Scientist: The target is a CHRD domain-containing protein from Oxalobacteraceae: MTGCGMMEKVGLGGSKPTTTTLSGANEVPAVTTKASGKSTITVADDRTVSGSVIIDDMVATAAHIHRGASGQNGPVMIPLSKTSDKVFSVPANTRLTDAQYADYKAGNLYVNVHSTAHPAGEIRVQLKP

The starting minibinder is: SRVVRRAAEAFERLFTEFVRVVNAPEEDLPTEAEAERLAREIHRRMVRVMRRALRRARTERDARLIVAAFRWYWRQVQLNHEAFLREKRRRQ

Folding the sequences together gives this model.
Amino acid sequence: MTGCGMMEKVGLGGSKPTTTTLSGANEVPAVTTKASGKSTITVADDRTVSGSVIIDDMVATAAHIHRGASGQNGPVMIPLSKTSDKVFSVPANTRLTDAQYADYKAGNLYVNVHSTAHPAGEIRVQLKP
Amino acid sequence: SRVVRRAAEAFERLFTEFVRVVNAPEEDLPTEAEAERLAREIHRRMVRVMRRALRRARTERDARLIVAAFRWYWRQVQLNHEAFLREKRRRQ
Repeated sequence: MTGCGMMEKVGLGGSKPTTTTLSGANEVPAVTTKASGKSTITVADDRTVSGSVIIDDMVATAAHIHRGASGQNGPVMIPLSKTSDKVFSVPANTRLTDAQYADYKAGNLYVNVHSTAHPAGEIRVQLKP
Repeated sequence: SRVVRRAAEAFERLFTEFVRVVNAPEEDLPTEAEAERLAREIHRRMVRVMRRALRRARTERDARLIVAAFRWYWRQVQLNHEAFLREKRRRQ
């Protein structure tokens, strides 16, 4: 009851920052972990990609944008740059092709973060169009 | 473990090197032969990283993780190489 109302306390008149949460539950198969992360990755109308992933409670080895629907795994599309111990950023001048943008609009791009314990990925979230 | 982390980071760098070449703008794309030569070089370098890391691994768990990371990154190279070849041949 009140939990649903609490989710929408912030006004809905336009979400300025798009912040999403990476978790192990979103990996395929799911990963049990205390690690988490937050993504500000944004795809603009001109198909430029920007933003970062900030991680917590893990030792990350890499982060990538992949092509894949929720519940599926797919190939790496864009490797992110490690800009500090806890931050991975979209490289400068990153732009999606038309096909990649269509995948983004369909909800078929995700970002995840890999670790020594989980070479295929530890925490994940779909990019929201 | 530090040895697993260093190996995974090295595989990531090698993988990224390959991806940048095969996903370059059209005017800068390699030939099929050039991409294949690069893939073979990347493979040899990844095997060398793996072998060095395995010599330094102190546990069976670390060894398994090094091999898992190698296999995962090499698979990503293969997938990106296959996609490049399909697209190159479609345009021809």

All structures and binding changes here are computed predictions, unconfirmed by measurement.

Binder Ser1, in a loop, grazes the target's Thr116. Does Ser1Leu weaken or strengthen the predicted grip?

Colleague: Neither, it is essentially unchanged. Leucine also just grazes Thr116, so its greasy side chain probably finds little to bury.

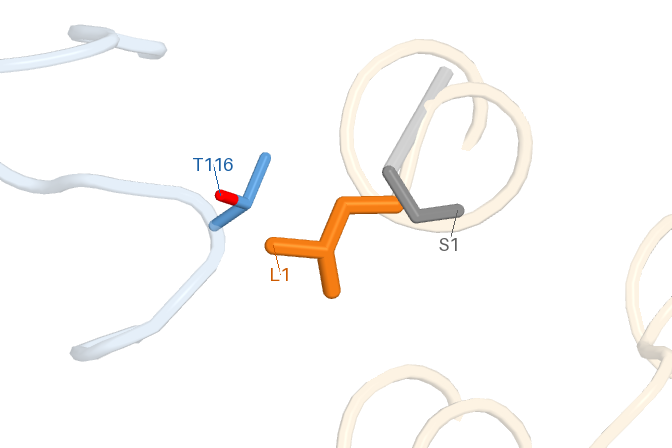
Ser1Leu beside target Thr116, with the old side chain gray, the new one orange and target residues blue. Each close-up shows one of several predicted models, with close polar atoms joined by dashes; the text counts only contacts that most of the models share.

Scientist: Binder Arg5, in helix 1, rests on target Thr116, near the likewise positive Lys82. Is Arg5Ile a predicted improvement?

Colleague: No, roughly equal. Isoleucine keeps the Thr116 contact and removes the like-charge pairing, while binder Tyr73 loses touch with target His64. Any repulsion seems minor, or its relief is offset.

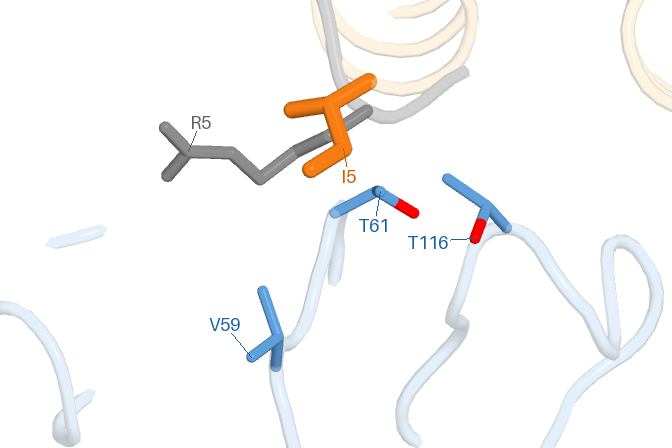
Arg5Ile with target Val59, Thr61 and Thr116.

Scientist: In binder helix 3, Arg61 brushes target Ala117 and Ala69 lies against Pro119. How does Arg61Asn/Ala69Gly compare in predicted affinity?

Colleague: It closely matches the best design so far. Asn61 makes no lasting contact and Gly69 only skims Pro119, suggesting that neither original contact contributes much.

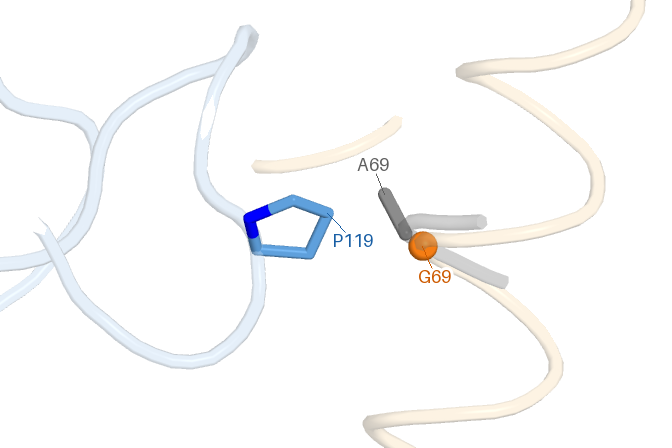
Ala69Gly with target Pro119.

Scientist: Binder Glu60, in helix 3, has no lasting target contact. Characterise the effect of Glu60Pro.

Colleague: Neutral: predicted binding is unaltered. Proline also stays clear of the target. It can disrupt helices, but appears tolerated here.

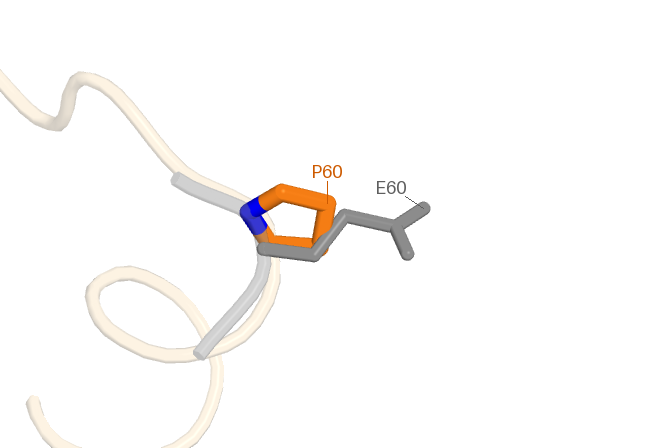
Glu60Pro, with no target residue near enough to draw.

Scientist: Binder Trp72, in helix 3, nestles against target His64, His66, Val76, His114 and Ala120. Does Trp72Leu loosen or tighten the modelled grip?

Colleague: It loosens it greatly. Leucine retains only Ala120, although binder Gln76 picks up target Pro75. Tryptophan's broad, flat rings probably cover this histidine-rich patch in a way leucine cannot.

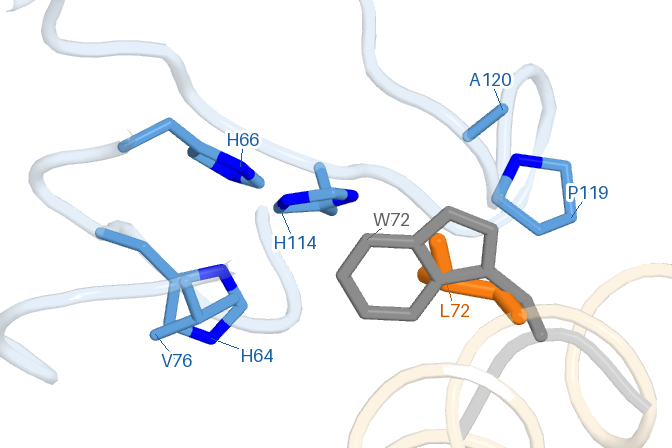
Trp72Leu with target His64, His66, Val76, His114, Pro119 and Ala120.

Scientist: Binder Glu12, in helix 1, touches target Ala62 and His64, hydrogen-bonding to the histidine, and Ala69 meets Pro119. Is Glu12Asp/Ala69Ile predicted to improve on the best design so far?

Colleague: Yes, and both swaps carry forward. Asp12 keeps Ala62 and the hydrogen bond, Ile69 sits against Pro119, and binder Phe15 gains target Pro79. The shorter acid may let the helix settle closer, or isoleucine may cover the proline better; their contributions cannot be separated.

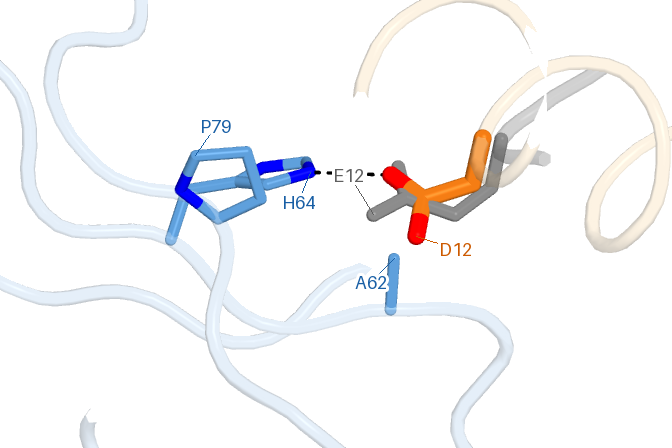
Glu12Asp with target Ala62, His64 and Pro79.

Scientist: Binder Tyr73, in helix 3, leans on target His64. How does Tyr73Asp compare in predicted affinity?

Colleague: It falls far short. Aspartate has no lasting target contact, though binder Trp72 gains Pro119. A short, charged side chain probably cannot replace an aromatic ring beside that histidine.

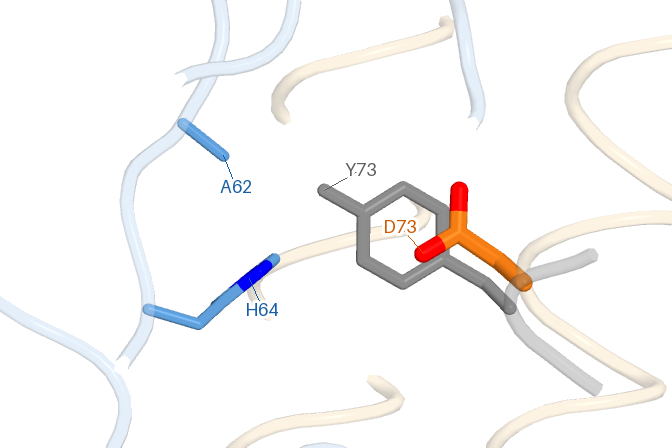
Tyr73Asp with target Ala62 and His64.

Scientist: Binder Phe15, in helix 1, contacts target Val76 and Pro79, while Ala83, in helix 3, has no steady partner. Characterise Phe15Tyr/Ala83Val.

Colleague: Strongly unfavourable: predicted binding suffers. Tyr15 still touches Val76 and hydrogen-bonds to its backbone, but loses Pro79; Val83 skims target Arg67 and Pro75. Meanwhile, binder Trp72 trades Val76 for Pro119, Tyr73 leaves His64, and Gln76 loses its hydrogen bond to the Val76 backbone. Accommodating the hydroxyl may displace these neighbours, though valine could share the blame.

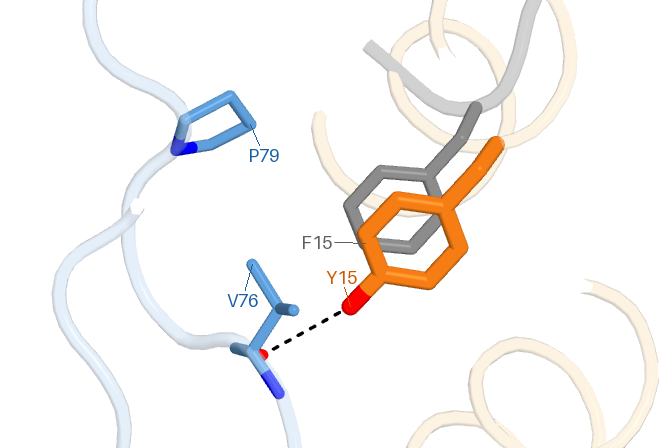
Phe15Tyr with target Val76 and Pro79.

Scientist: Again at binder Ala83, which has no steady partner, does Ala83Glu weaken or strengthen the predicted grip?

Colleague: It strengthens it, and joins the best design so far. Glutamate lightly touches target Arg67. A longer side chain reaching toward that arginine may help, but so faint a contact does not fully explain the gain.

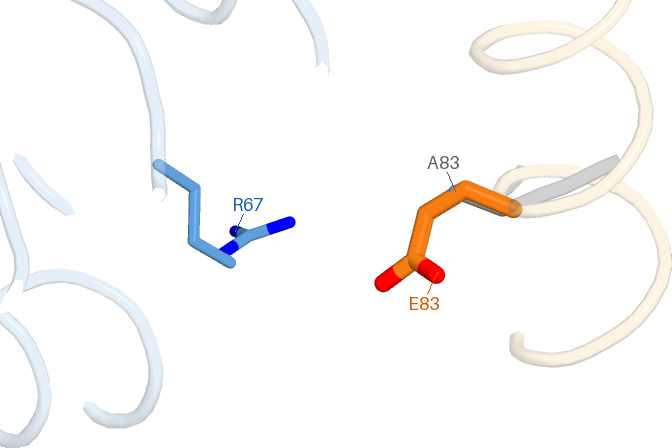
Ala83Glu with target Arg67.

Scientist: Binder Thr16, in helix 1, rests against target Pro79. Is Thr16Val a predicted improvement?

Colleague: No, about level. Valine keeps that contact with a similar branched shape, so threonine's hydroxyl seems dispensable.

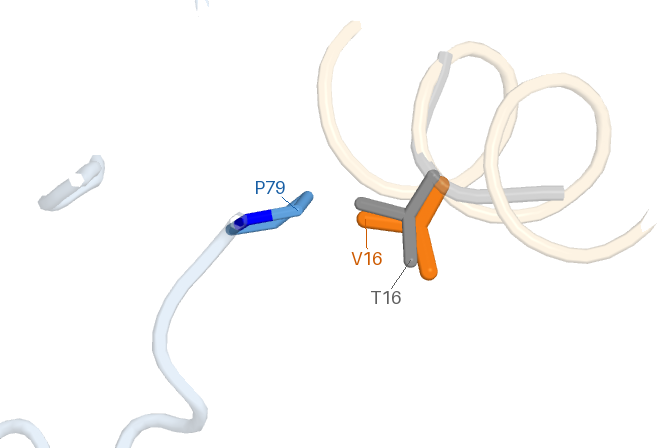
Thr16Val with target Pro79.

Scientist: In helix 1, binder Val4 meets target Thr116, and Arg5 now only brushes Val59, Thr61 and Thr116. How does Val4Ser/Arg5Glu compare in predicted affinity?

Colleague: It is a close match. Ser4 keeps Thr116, Glu5 settles against Val59, Thr61 and Thr116, and binder Ile69 also reaches Thr116. This edge appears to accept a charge reversal, at least alongside serine.

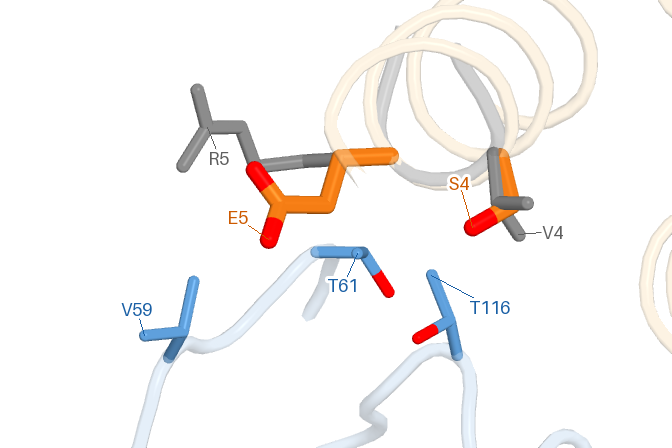
Val4Ser/Arg5Glu with target Val59, Thr61 and Thr116.

Scientist: Characterise Arg5Tyr, which replaces that same binder arginine skimming target Val59, Thr61 and Thr116.

Colleague: Neutral in the predictions. Tyrosine lies more fully against those residues, to no advantage. With isoleucine and glutamate also tolerated, this position seems to have little preference.

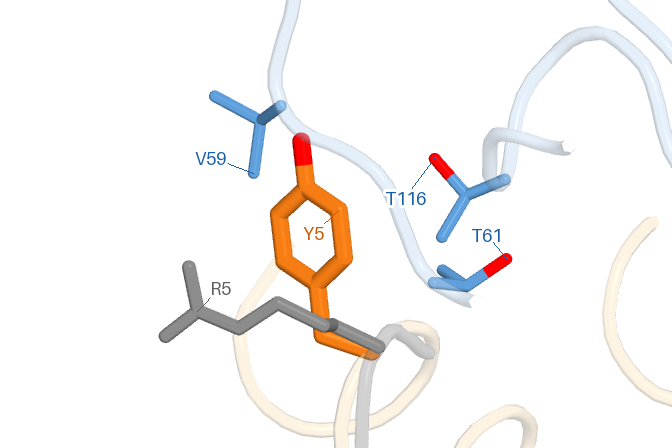
Arg5Tyr with target Val59, Thr61 and Thr116.

Scientist: In helix 3, binder Arg61 grazes target Ala117, and Asn80 hydrogen-bonds to the target's Val76 backbone. Does Arg61Glu/Asn80Lys weaken or strengthen the modelled grip?

Colleague: It weakens it sharply. Glu61 loses its contact, Lys80 keeps the hydrogen bond, and binder Glu9 gains target Thr61. These contacts do not explain the drop. Since Arg61 was replaceable earlier, the long, charged lysine is a suspect, but neither swap is isolated.

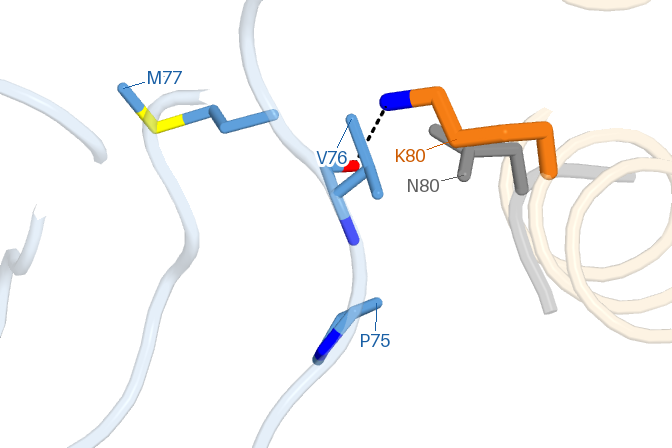
Asn80Lys with target Pro75, Val76 and Met77.

Scientist: Binder Asp12 touches target Ala62 and hydrogen-bonds to His64, while Phe15 covers Val76 and Pro79. Is Asp12Gly/Phe15Arg a predicted improvement?

Colleague: No, a large step backward, with no reliable placement on the target. Glycine removes the hydrogen-bonding side chain and can destabilise a helix, while arginine brings charge to a nonpolar patch. Either could be responsible.

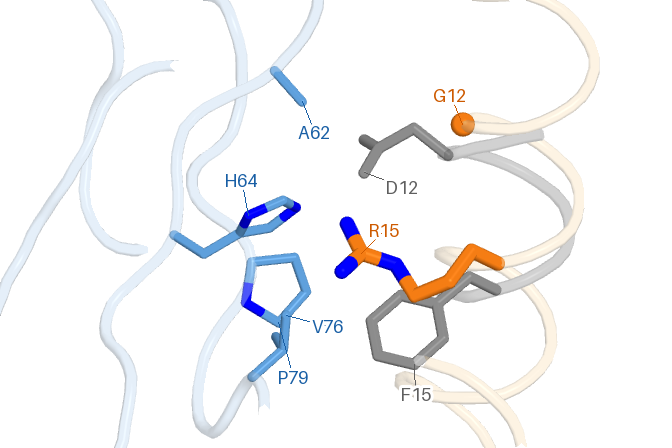
Asp12Gly/Phe15Arg with target Ala62, His64, Val76 and Pro79.

Scientist: Binder Asp12 and Tyr73 both engage target His64, with Asp12 also touching Ala62. How does Asp12Ile/Tyr73Arg compare in predicted affinity?

Colleague: It falls far below the best design so far, and its docking is too uncertain to read contacts from. Plausibly, His64 loses both a hydrogen-bond partner and an aromatic neighbour.

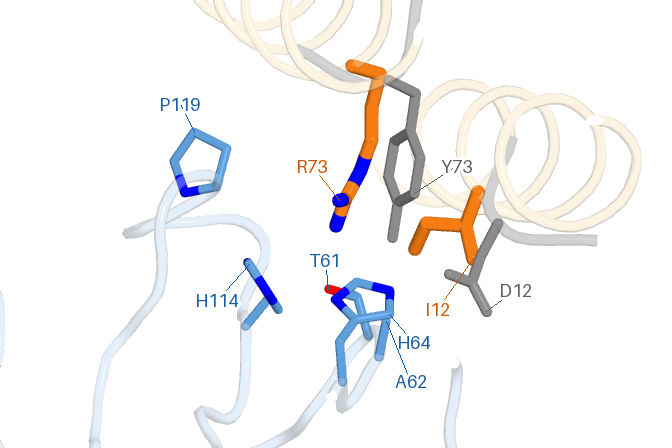
Asp12Ile/Tyr73Arg with target Thr61, Ala62, His64, His114 and Pro119.

Scientist: Binder Glu83 lightly touches target Arg67. Characterise Glu83Leu.

Colleague: Neutral: predicted binding holds, and glutamate stays. Leucine brushes Arg67 and Pro75. Since an uncharged residue does as well, the earlier gain may reflect size or reach more than charge attraction.

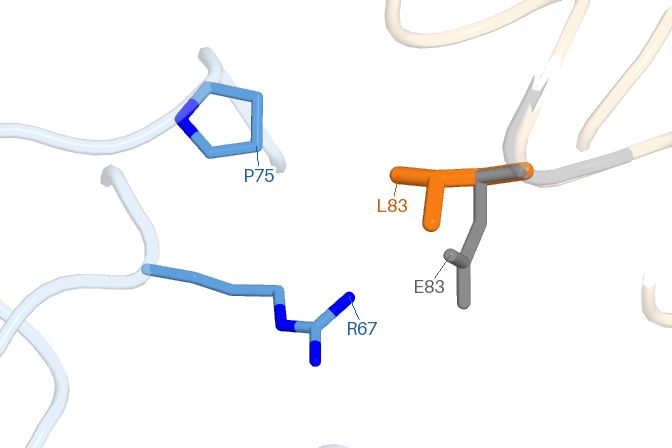
Glu83Leu with target Arg67 and Pro75.

Scientist: Which design comes out best overall?

Colleague: Glu12Asp/Ala69Ile/Ala83Glu, which has a confidently modelled interface and is predicted to bind better than the start: SRVVRRAAEAFDRLFTEFVRVVNAPEEDLPTEAEAERLAREIHRRMVRVMRRALRRARTERDARLIVAIFRWYWRQVQLNHEEFLREKRRRQ

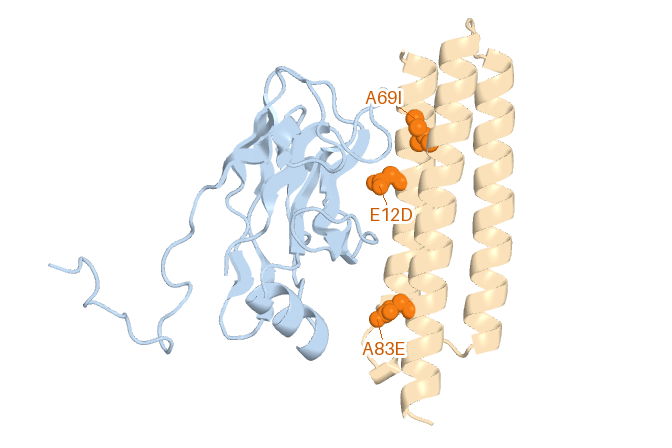
The final complex, with the target pale blue, the binder pale orange and side chains that differ from the start as orange spheres.

Scientist: What does this target want from a binder?

Colleague: The predictions favour aromatic side chains against its histidine patch: binder Trp72 across His64, His66 and His114, with Tyr73 beside His64. These have the clearest support from single swaps. Paired swaps suggest keeping an acid at binder position 12 to hydrogen-bond to His64, phenylalanine at 15 over target Val76 and Pro79, and asparagine at 80, which joins binder Gln76 in bonding to the target's Val76 backbone.

Around that core, they favour isoleucine at 69 against target Pro119, at least together with Asp12, and glutamate or leucine at 83 near target Arg67. Binder positions 1, 4, 5, 16 and 60 tolerate the swaps tried without gaining from them.

They argue against leucine at 72 and aspartate at 73 and, less certainly, against losing the acid at 12, putting a hydroxyl or charge at 15, or combining Glu61 with Lys80.